# Mutating a nanobody against Enterococcus RelE

The target is the addiction module toxin RelE from Enterococcus.

Target sequence: MTKFKEFLAPSIDAQITDFFKDQAEKNPDDVFEYLDLVAINNDRIMLIYRQTNKSVYQFKSLVKSVQ

Starting nanobody, numbered sequentially: QVQLQESGGGLVQAGGSLRLSCAASGGTSSLLSMAWFRQAPGKAREFAAGIRKIGGTTDYEDSVKGRFTISRDNAKNTMYLQMNSLKPEDTAVYYCAASRRQRAGYRLREEEYQYWGKGTQVTVSS

Predicted structure:
Amino acid sequence: MTKFKEFLAPSIDAQITDFFKDQAEKNPDDVFEYLDLVAINNDRIMLIYRQTNKSVYQFKSLVKSVQ
Amino acid sequence: QVQLQESGGGLVQAGGSLRLSCAASGGTSSLLSMAWFRQAPGKAREFAAGIRKIGGTTDYEDSVKGRFTISRDNAKNTMYLQMNSLKPEDTAVYYCAASRRQRAGYRLREEEYQYWGKGTQVTVSS
């Protein structure tokens, strides 16, 4: 399922890292994939991400594991 | 307003090195992707190297891989291109570019860069 999360500057890197760490801890049966980041303005960044149950996740893990 | 200013271009002999700088000002927290493009005389402008703000991953055109190193100093809002083992075919105007977008796993197209510097000339003599 495609989802969005807004972050306020500064320290967006750390906030995104903490967000995914927290999401993974709360949802151990799911895979989280960042798809896009778009700056809405100088202070606001929109994260676009996907949350998929591990049982249905297969083709996208192949692309990620090659990197 | 975001402004990008390149520096560090010049004349160098083949096999030499140069370091390009791109200083960014105005709204720099919105610059999620930065890249160097280059345009040789009579040719289309092409991607050379790129760096993502979030995660810090880099991307290189095959012809420069292993010779060029892109880096970013977020405290100074400055991107660098270390160019080693320069060849005459590296002769071009080098442009700094920035985008408000960062895409996972894929290179942004040239059209997705909203901000551009004026360019700096690099000339590699044989």

All structures and outcomes here come from computed predictions, not measurements.

## 1. L32T, R101T

The binder's Leu32 rests against target Leu37, Val38 and Ile45, while Arg101 forms a salt bridge with target Asp36. On a budget reserved for improvements, does L32T with R101T qualify?

It doesn't; predicted binding falls sharply. No reliable pose emerges, plausibly because the threonines give up both hydrophobic bulk and a charge pair.

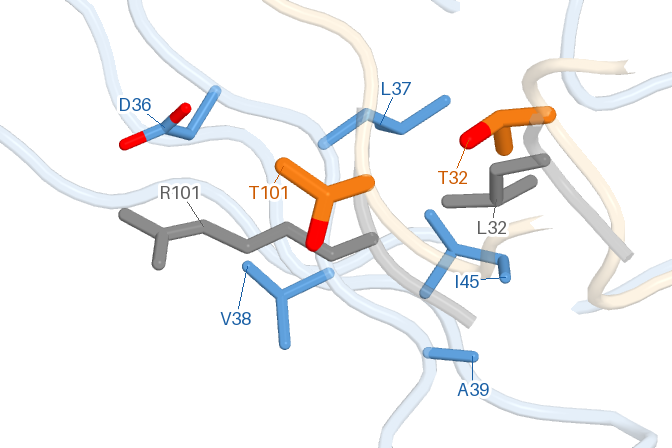
L32T and R101T near target Asp36, Leu37, Val38 and Ile45, with old side chains gray, new ones orange and target residues blue. Dashes in these pictures mark polar contacts in a single prediction; only those that persist from model to model count as bonds in the text.

## 2. S30I, I54M, R100V

The binder's Ser30 grazes target Ala39, Asn41 and Asn42; Ile54 contacts target Ile12, Asp13 and Leu37; Arg100 pairs backbones with target Ala39. Do S30I, I54M and R100V strengthen or weaken binding?

Neither; predicted binding stays about the same. Ile30 adds packing, Met54 trades target Ile12 and Asp13 for Ile16, and Val100 keeps the backbone bond. Binder Ser29 loses its hydrogen bond to target Asn42, so gains and losses may cancel.

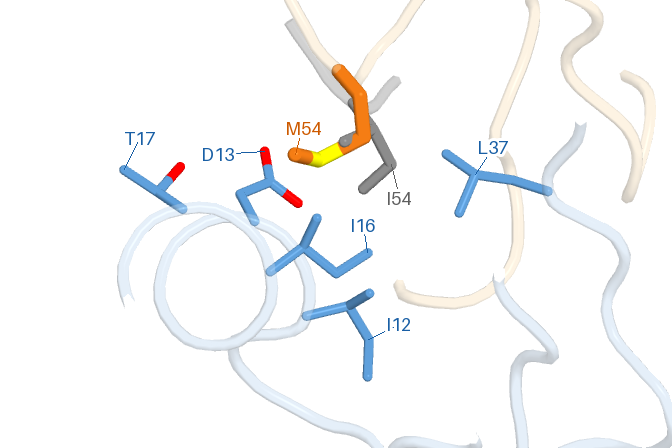
I54M beside target Ile12, Asp13, Ile16 and Leu37.

## 3. I54F, R100N

The binder's Ile54 meets target Ile12, Asp13 and Leu37, and Arg100 lies against target Ala39. Would I54F with R100N be preferred over the current lead?

No; the two are predicted to bind similarly. Phe54 additionally reaches target Ile45, while Asn100 keeps the backbone pairing and exchanges packing on Ala39 for another hydrogen bond. Together these changes bring no evident benefit.

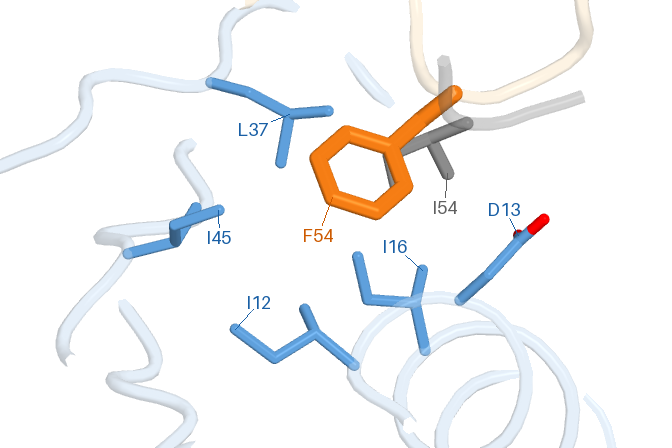
I54F beside target Ile12, Asp13, Leu37 and Ile45.

## 4. S29N, I54F, R103S

The binder's Ser29 hydrogen-bonds to target Asn42's backbone, Ile54 touches target Ile12, Asp13 and Leu37, and Arg103 skims target Tyr34, Leu35 and Asp36. What verdict do S29N, I54F and R103S earn?

Favourable; predicted binding rises, making this the current lead. Asn29 packs against Asn42, which now hydrogen-bonds to the backbones of binder residues 28–30. Phe54 reaches target Ile45, and Ser103 makes little contact. The richer network may help, but no mutation is isolated.

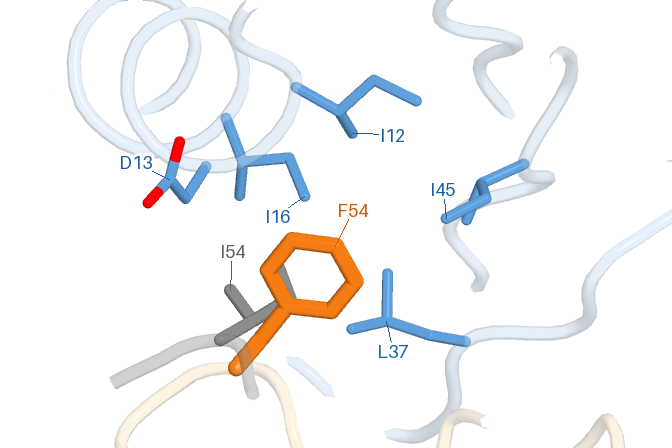
I54F with target Ile12, Asp13, Leu37 and Ile45.

## 5. G105N, Y106R

The binder's Gly105 and Tyr106, in CDR3, make no lasting target contact. Is binding enhanced by G105N with Y106R?

Yes, it is predicted to be, and this design becomes the current lead. The new residues only brush target Tyr34, Leu35 and Asp36, but binder Ser103 now hydrogen-bonds to Asp36 and Arg101 contacts target Val38. The benefit may be indirect, through a better-seated loop.

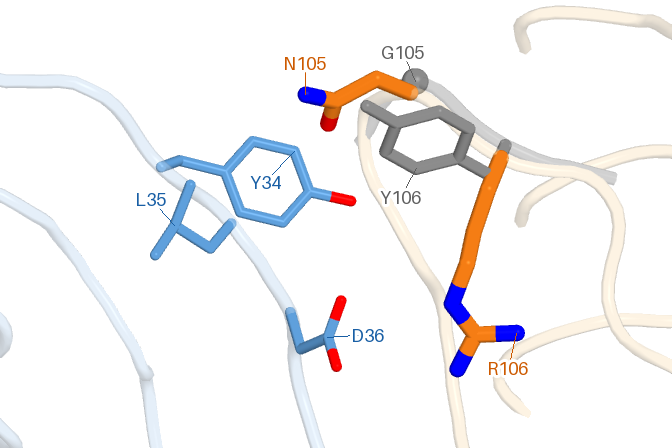
G105N and Y106R near target Tyr34, Leu35 and Asp36.

## 6. F54L, Q102P

The binder's Phe54 covers target Ile12, Asp13, Leu37 and Ile45. Gln102 hydrogen-bonds to target Tyr34 and pairs backbones with Leu37. If only improvements merit funding, does F54L with Q102P qualify?

It doesn't; predicted binding drops steeply, with no dependable pose. Proline lacks a backbone NH and probably disrupts the pairing, though the smaller Leu54 could contribute.

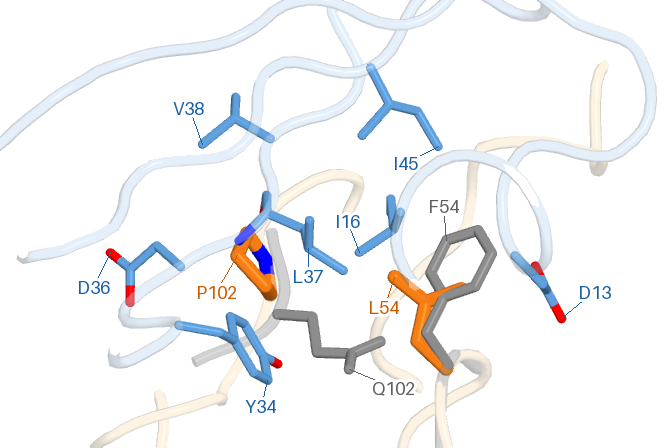
F54L and Q102P, overlaid on the earlier pose, near target Tyr34, Leu37 and Ile45.

## 7. F54R, A104P

The binder's Phe54 sits on the target patch around Ile12 and Ile45. Ala104 touches target Tyr34 and pairs backbones with Leu35. Do F54R and A104P strengthen or weaken binding?

They are predicted to weaken it. Arg54 gains a salt bridge to target Asp13 but leaves both isoleucines, and Pro104 loses the backbone bond. Either loss could outweigh the new charge pair.

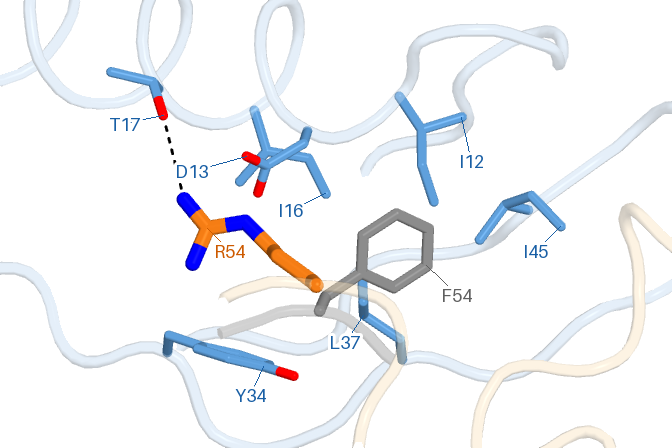
F54R beside target Ile12, Asp13, Ile16, Leu37 and Ile45.

## 8. F54R, R101W

The binder's Phe54 occupies that mostly hydrophobic patch, while Arg101 contacts target Asp36 and Val38. Would F54R with R101W be preferred?

No, the current lead is predicted to bind better. Arg54 again pairs with target Asp13 and leaves Ile12 and Ile45. Trp101 reaches target Ile48 but replaces the Asp36 salt bridge with a hydrogen bond. Two setbacks with Arg54 suggest it suits the patch poorly, although it never appears alone.

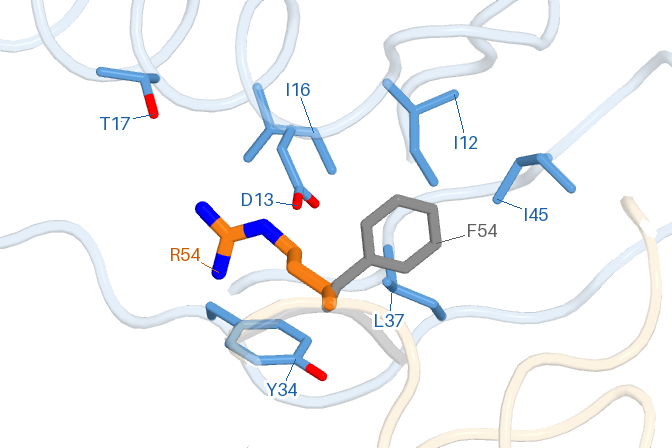
F54R with target Ile12, Asp13, Ile16, Leu37 and Ile45.

## 9. N29L, Q102L, R106G

The binder's Asn29 engages target Asn42, Gln102 bonds to target Tyr34 and Leu37, and Arg106 grazes target Asp36. What is the verdict on N29L, Q102L and R106G?

Strongly unfavourable in the prediction, which finds no convincing pose. Leucine's side chain cannot replace glutamine's hydrogen bond, and glycine may loosen CDR3, but the causes cannot be separated.

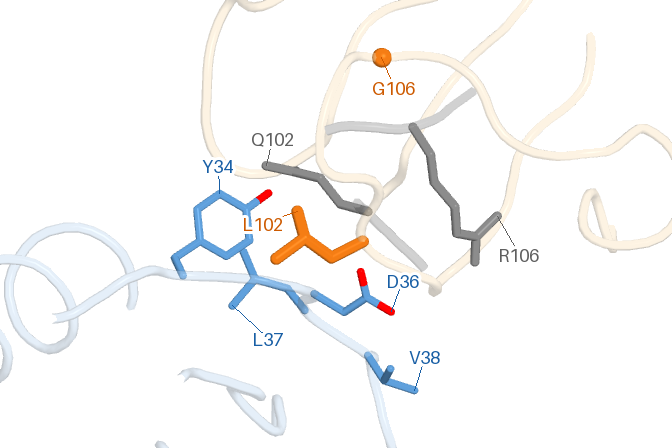
Q102L and R106G, overlaid on the earlier pose, near target Tyr34, Asp36 and Leu37.

## 10. G27P, N29L

In the binder's CDR1, Gly27 lightly touches target Asn42, and Asn29 packs and bonds there. Is binding enhanced by G27P with N29L?

No, predicted binding is greatly diminished, and the pose is uncertain. Leu29 recurs from design 9 and may suit this polar site badly; proline could also distort the loop.

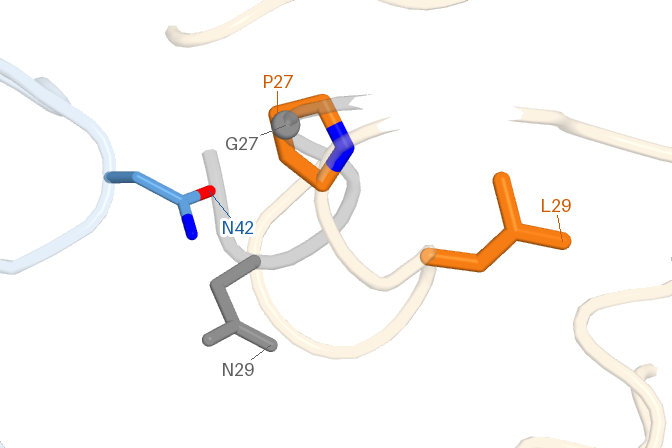
G27P and N29L, overlaid on the earlier pose, near target Asn42.

## 11. G27R, F54Y

The binder's Gly27 skims target Asn42, and Phe54 contacts target Ile12, Asp13, Leu37 and Ile45. Does G27R with F54Y qualify as an improvement worth funding?

It doesn't; predicted binding is flat. Tyr54 preserves those contacts, suggesting either ring fits. Arg27 packs against Asn42 and binder Arg106 forms a salt bridge with target Asp36, without apparent gain.

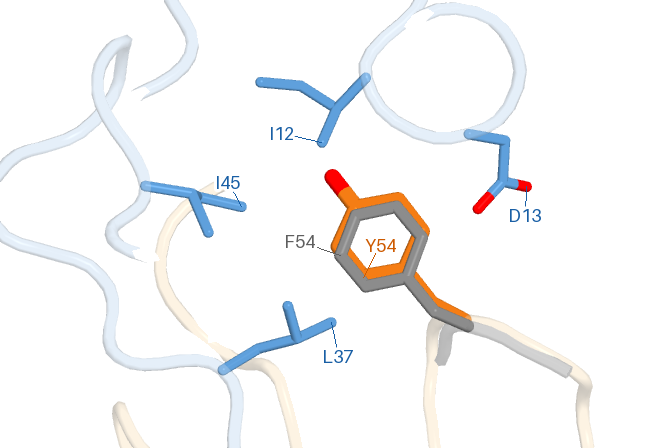
F54Y beside target Ile12, Asp13, Leu37 and Ile45.

## 12. L32I, R100Q, R101K

The binder's Leu32 touches target Leu37, Val38, Ala39 and Ile45; Arg100 pairs backbones with Ala39; Arg101 engages target Asp36 and Val38. Do L32I, R100Q and R101K strengthen or weaken binding?

They are predicted to weaken it. Gln100 keeps its bond, but Ile32 loses Ala39 and Ile45, and Lys101 loses the salt bridge and Val38. Shape and reach seem to matter even among chemically similar residues.

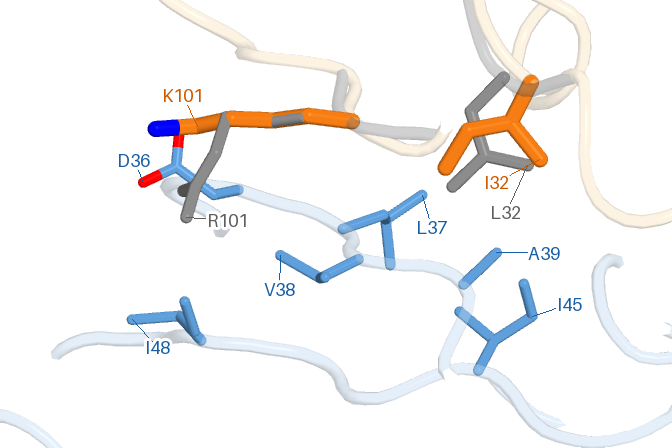
L32I and R101K near target Asp36, Val38, Ala39 and Ile45.

## 13. N29H, S30H, A104D

The backbones of binder Asn29 and Ser30 bond to target Asn42, and Ala104 rests on target Tyr34 and Leu35. Would N29H, S30H and A104D be preferred?

No, the current lead is predicted to bind far better. His30 makes hydrogen bonds to Asn42, but His29 nearly disengages. Asp104 keeps its backbone bond yet stops packing on Leu35. Placing a charge beside hydrophobic residues may be costly.

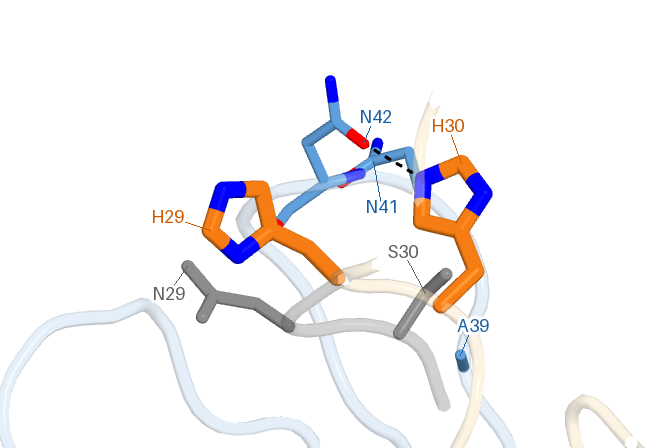
N29H and S30H near target Ala39, Asn41 and Asn42.

## 14. G27Y, L32F, N105R

The binder's Gly27 brushes target Asn42, Leu32 lies on target Leu37, Val38, Ala39 and Ile45, and Asn105 grazes target Tyr34 and Leu35. What verdict do G27Y, L32F and N105R deserve?

Unfavourable; predicted binding falls greatly. Tyr27 touches Asn42, but binder Asn29 and Ser30 lose their bonds to it. Phe32 loses Val38, and Arg105 approaches target Arg50. Both a disturbed CDR1 and charge repulsion are plausible causes.

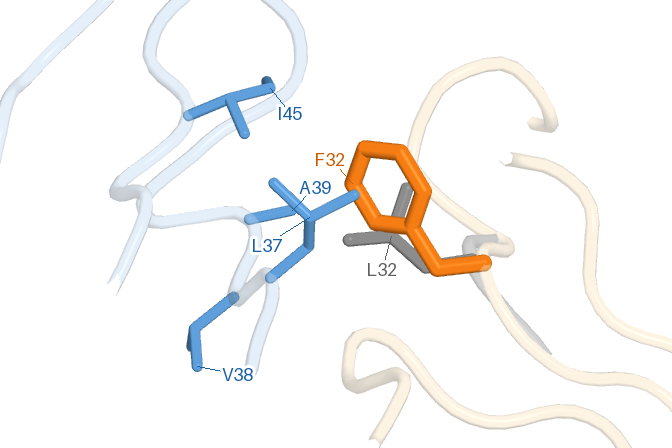
L32F beside target Leu37, Val38, Ala39 and Ile45.

## 15. S103D, A104V

The binder's Ser103 hydrogen-bonds to target Asp36, and Ala104 nestles against target Tyr34 and Leu35. Is binding enhanced by S103D with A104V?

No, it is predicted to be severely diminished, with no trustworthy pose. Asp103 would likely repel Asp36, and branched valine may crowd the backbone pairing.

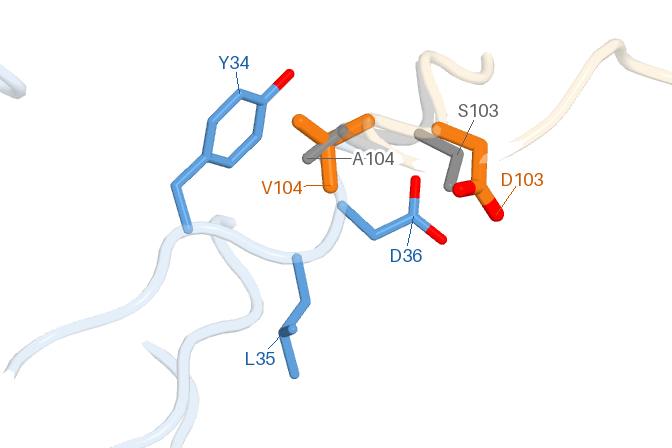
S103D and A104V near target Tyr34, Leu35 and Asp36.

## 16. S30N, S103T

The binder's Ser30 bonds through its backbone to target Asn42, and Ser103 bonds to target Asp36. With funds only for improvements, does S30N with S103T qualify?

It doesn't; predicted binding goes down. Asn30 adds packing around Asn42, but Thr103 loses the Asp36 bond and binder Arg101 leaves target Val38. Threonine's extra methyl may unsettle this stretch.

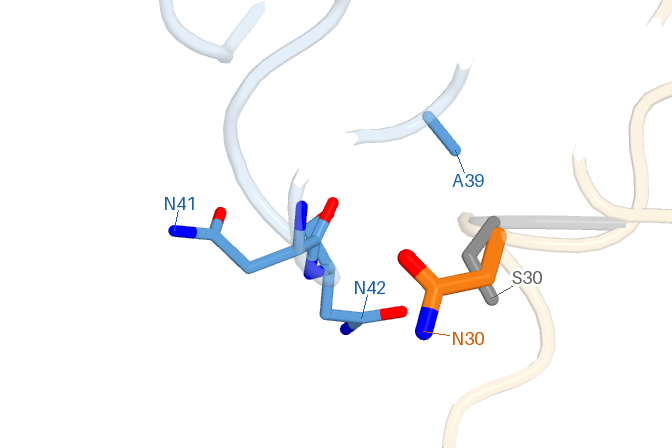
S30N beside target Ala39, Asn41 and Asn42.

## What the target wants

Design 5 is the best overall, carrying S29N, I54F, R103S, G105N and Y106R. It is predicted to bind far better than the starting nanobody, with moderate confidence in its interface.

Final sequence: QVQLQESGGGLVQAGGSLRLSCAASGGTNSLLSMAWFRQAPGKAREFAAGIRKFGGTTDYEDSVKGRFTISRDNAKNTMYLQMNSLKPEDTAVYYCAASRRQSANRRLREEEYQYWGKGTQVTVSS

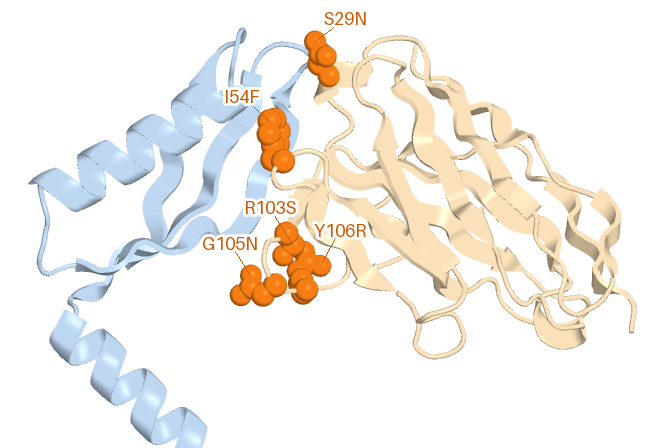
The final complex, with the target pale blue, the binder pale orange and mutated side chains as orange spheres.

The predictions favour a CDR3 that pairs backbones with the target's strand through binder positions 100, 102 and 104. The side chain at 100 appears flexible in identity. The preferred residues are Arg101 and Ser103 facing target Asp36, Gln102 for target Tyr34, and a small Ala104, followed by Asn105 and Arg106.

Hydrophobic contact comes from binder Leu32 and an aromatic ring at 54, both against target Leu37 and Ile45. Binder Asn29 and Ser30 hold target Asn42.

Since mutations always come in combination, individual preferences remain inferences. The predictions argue against proline at binder positions 102 and 104, acids at 103 and 104, arginine at 54 and 105, leucine at 29, and replacing Leu32 or Arg101 even with close relatives.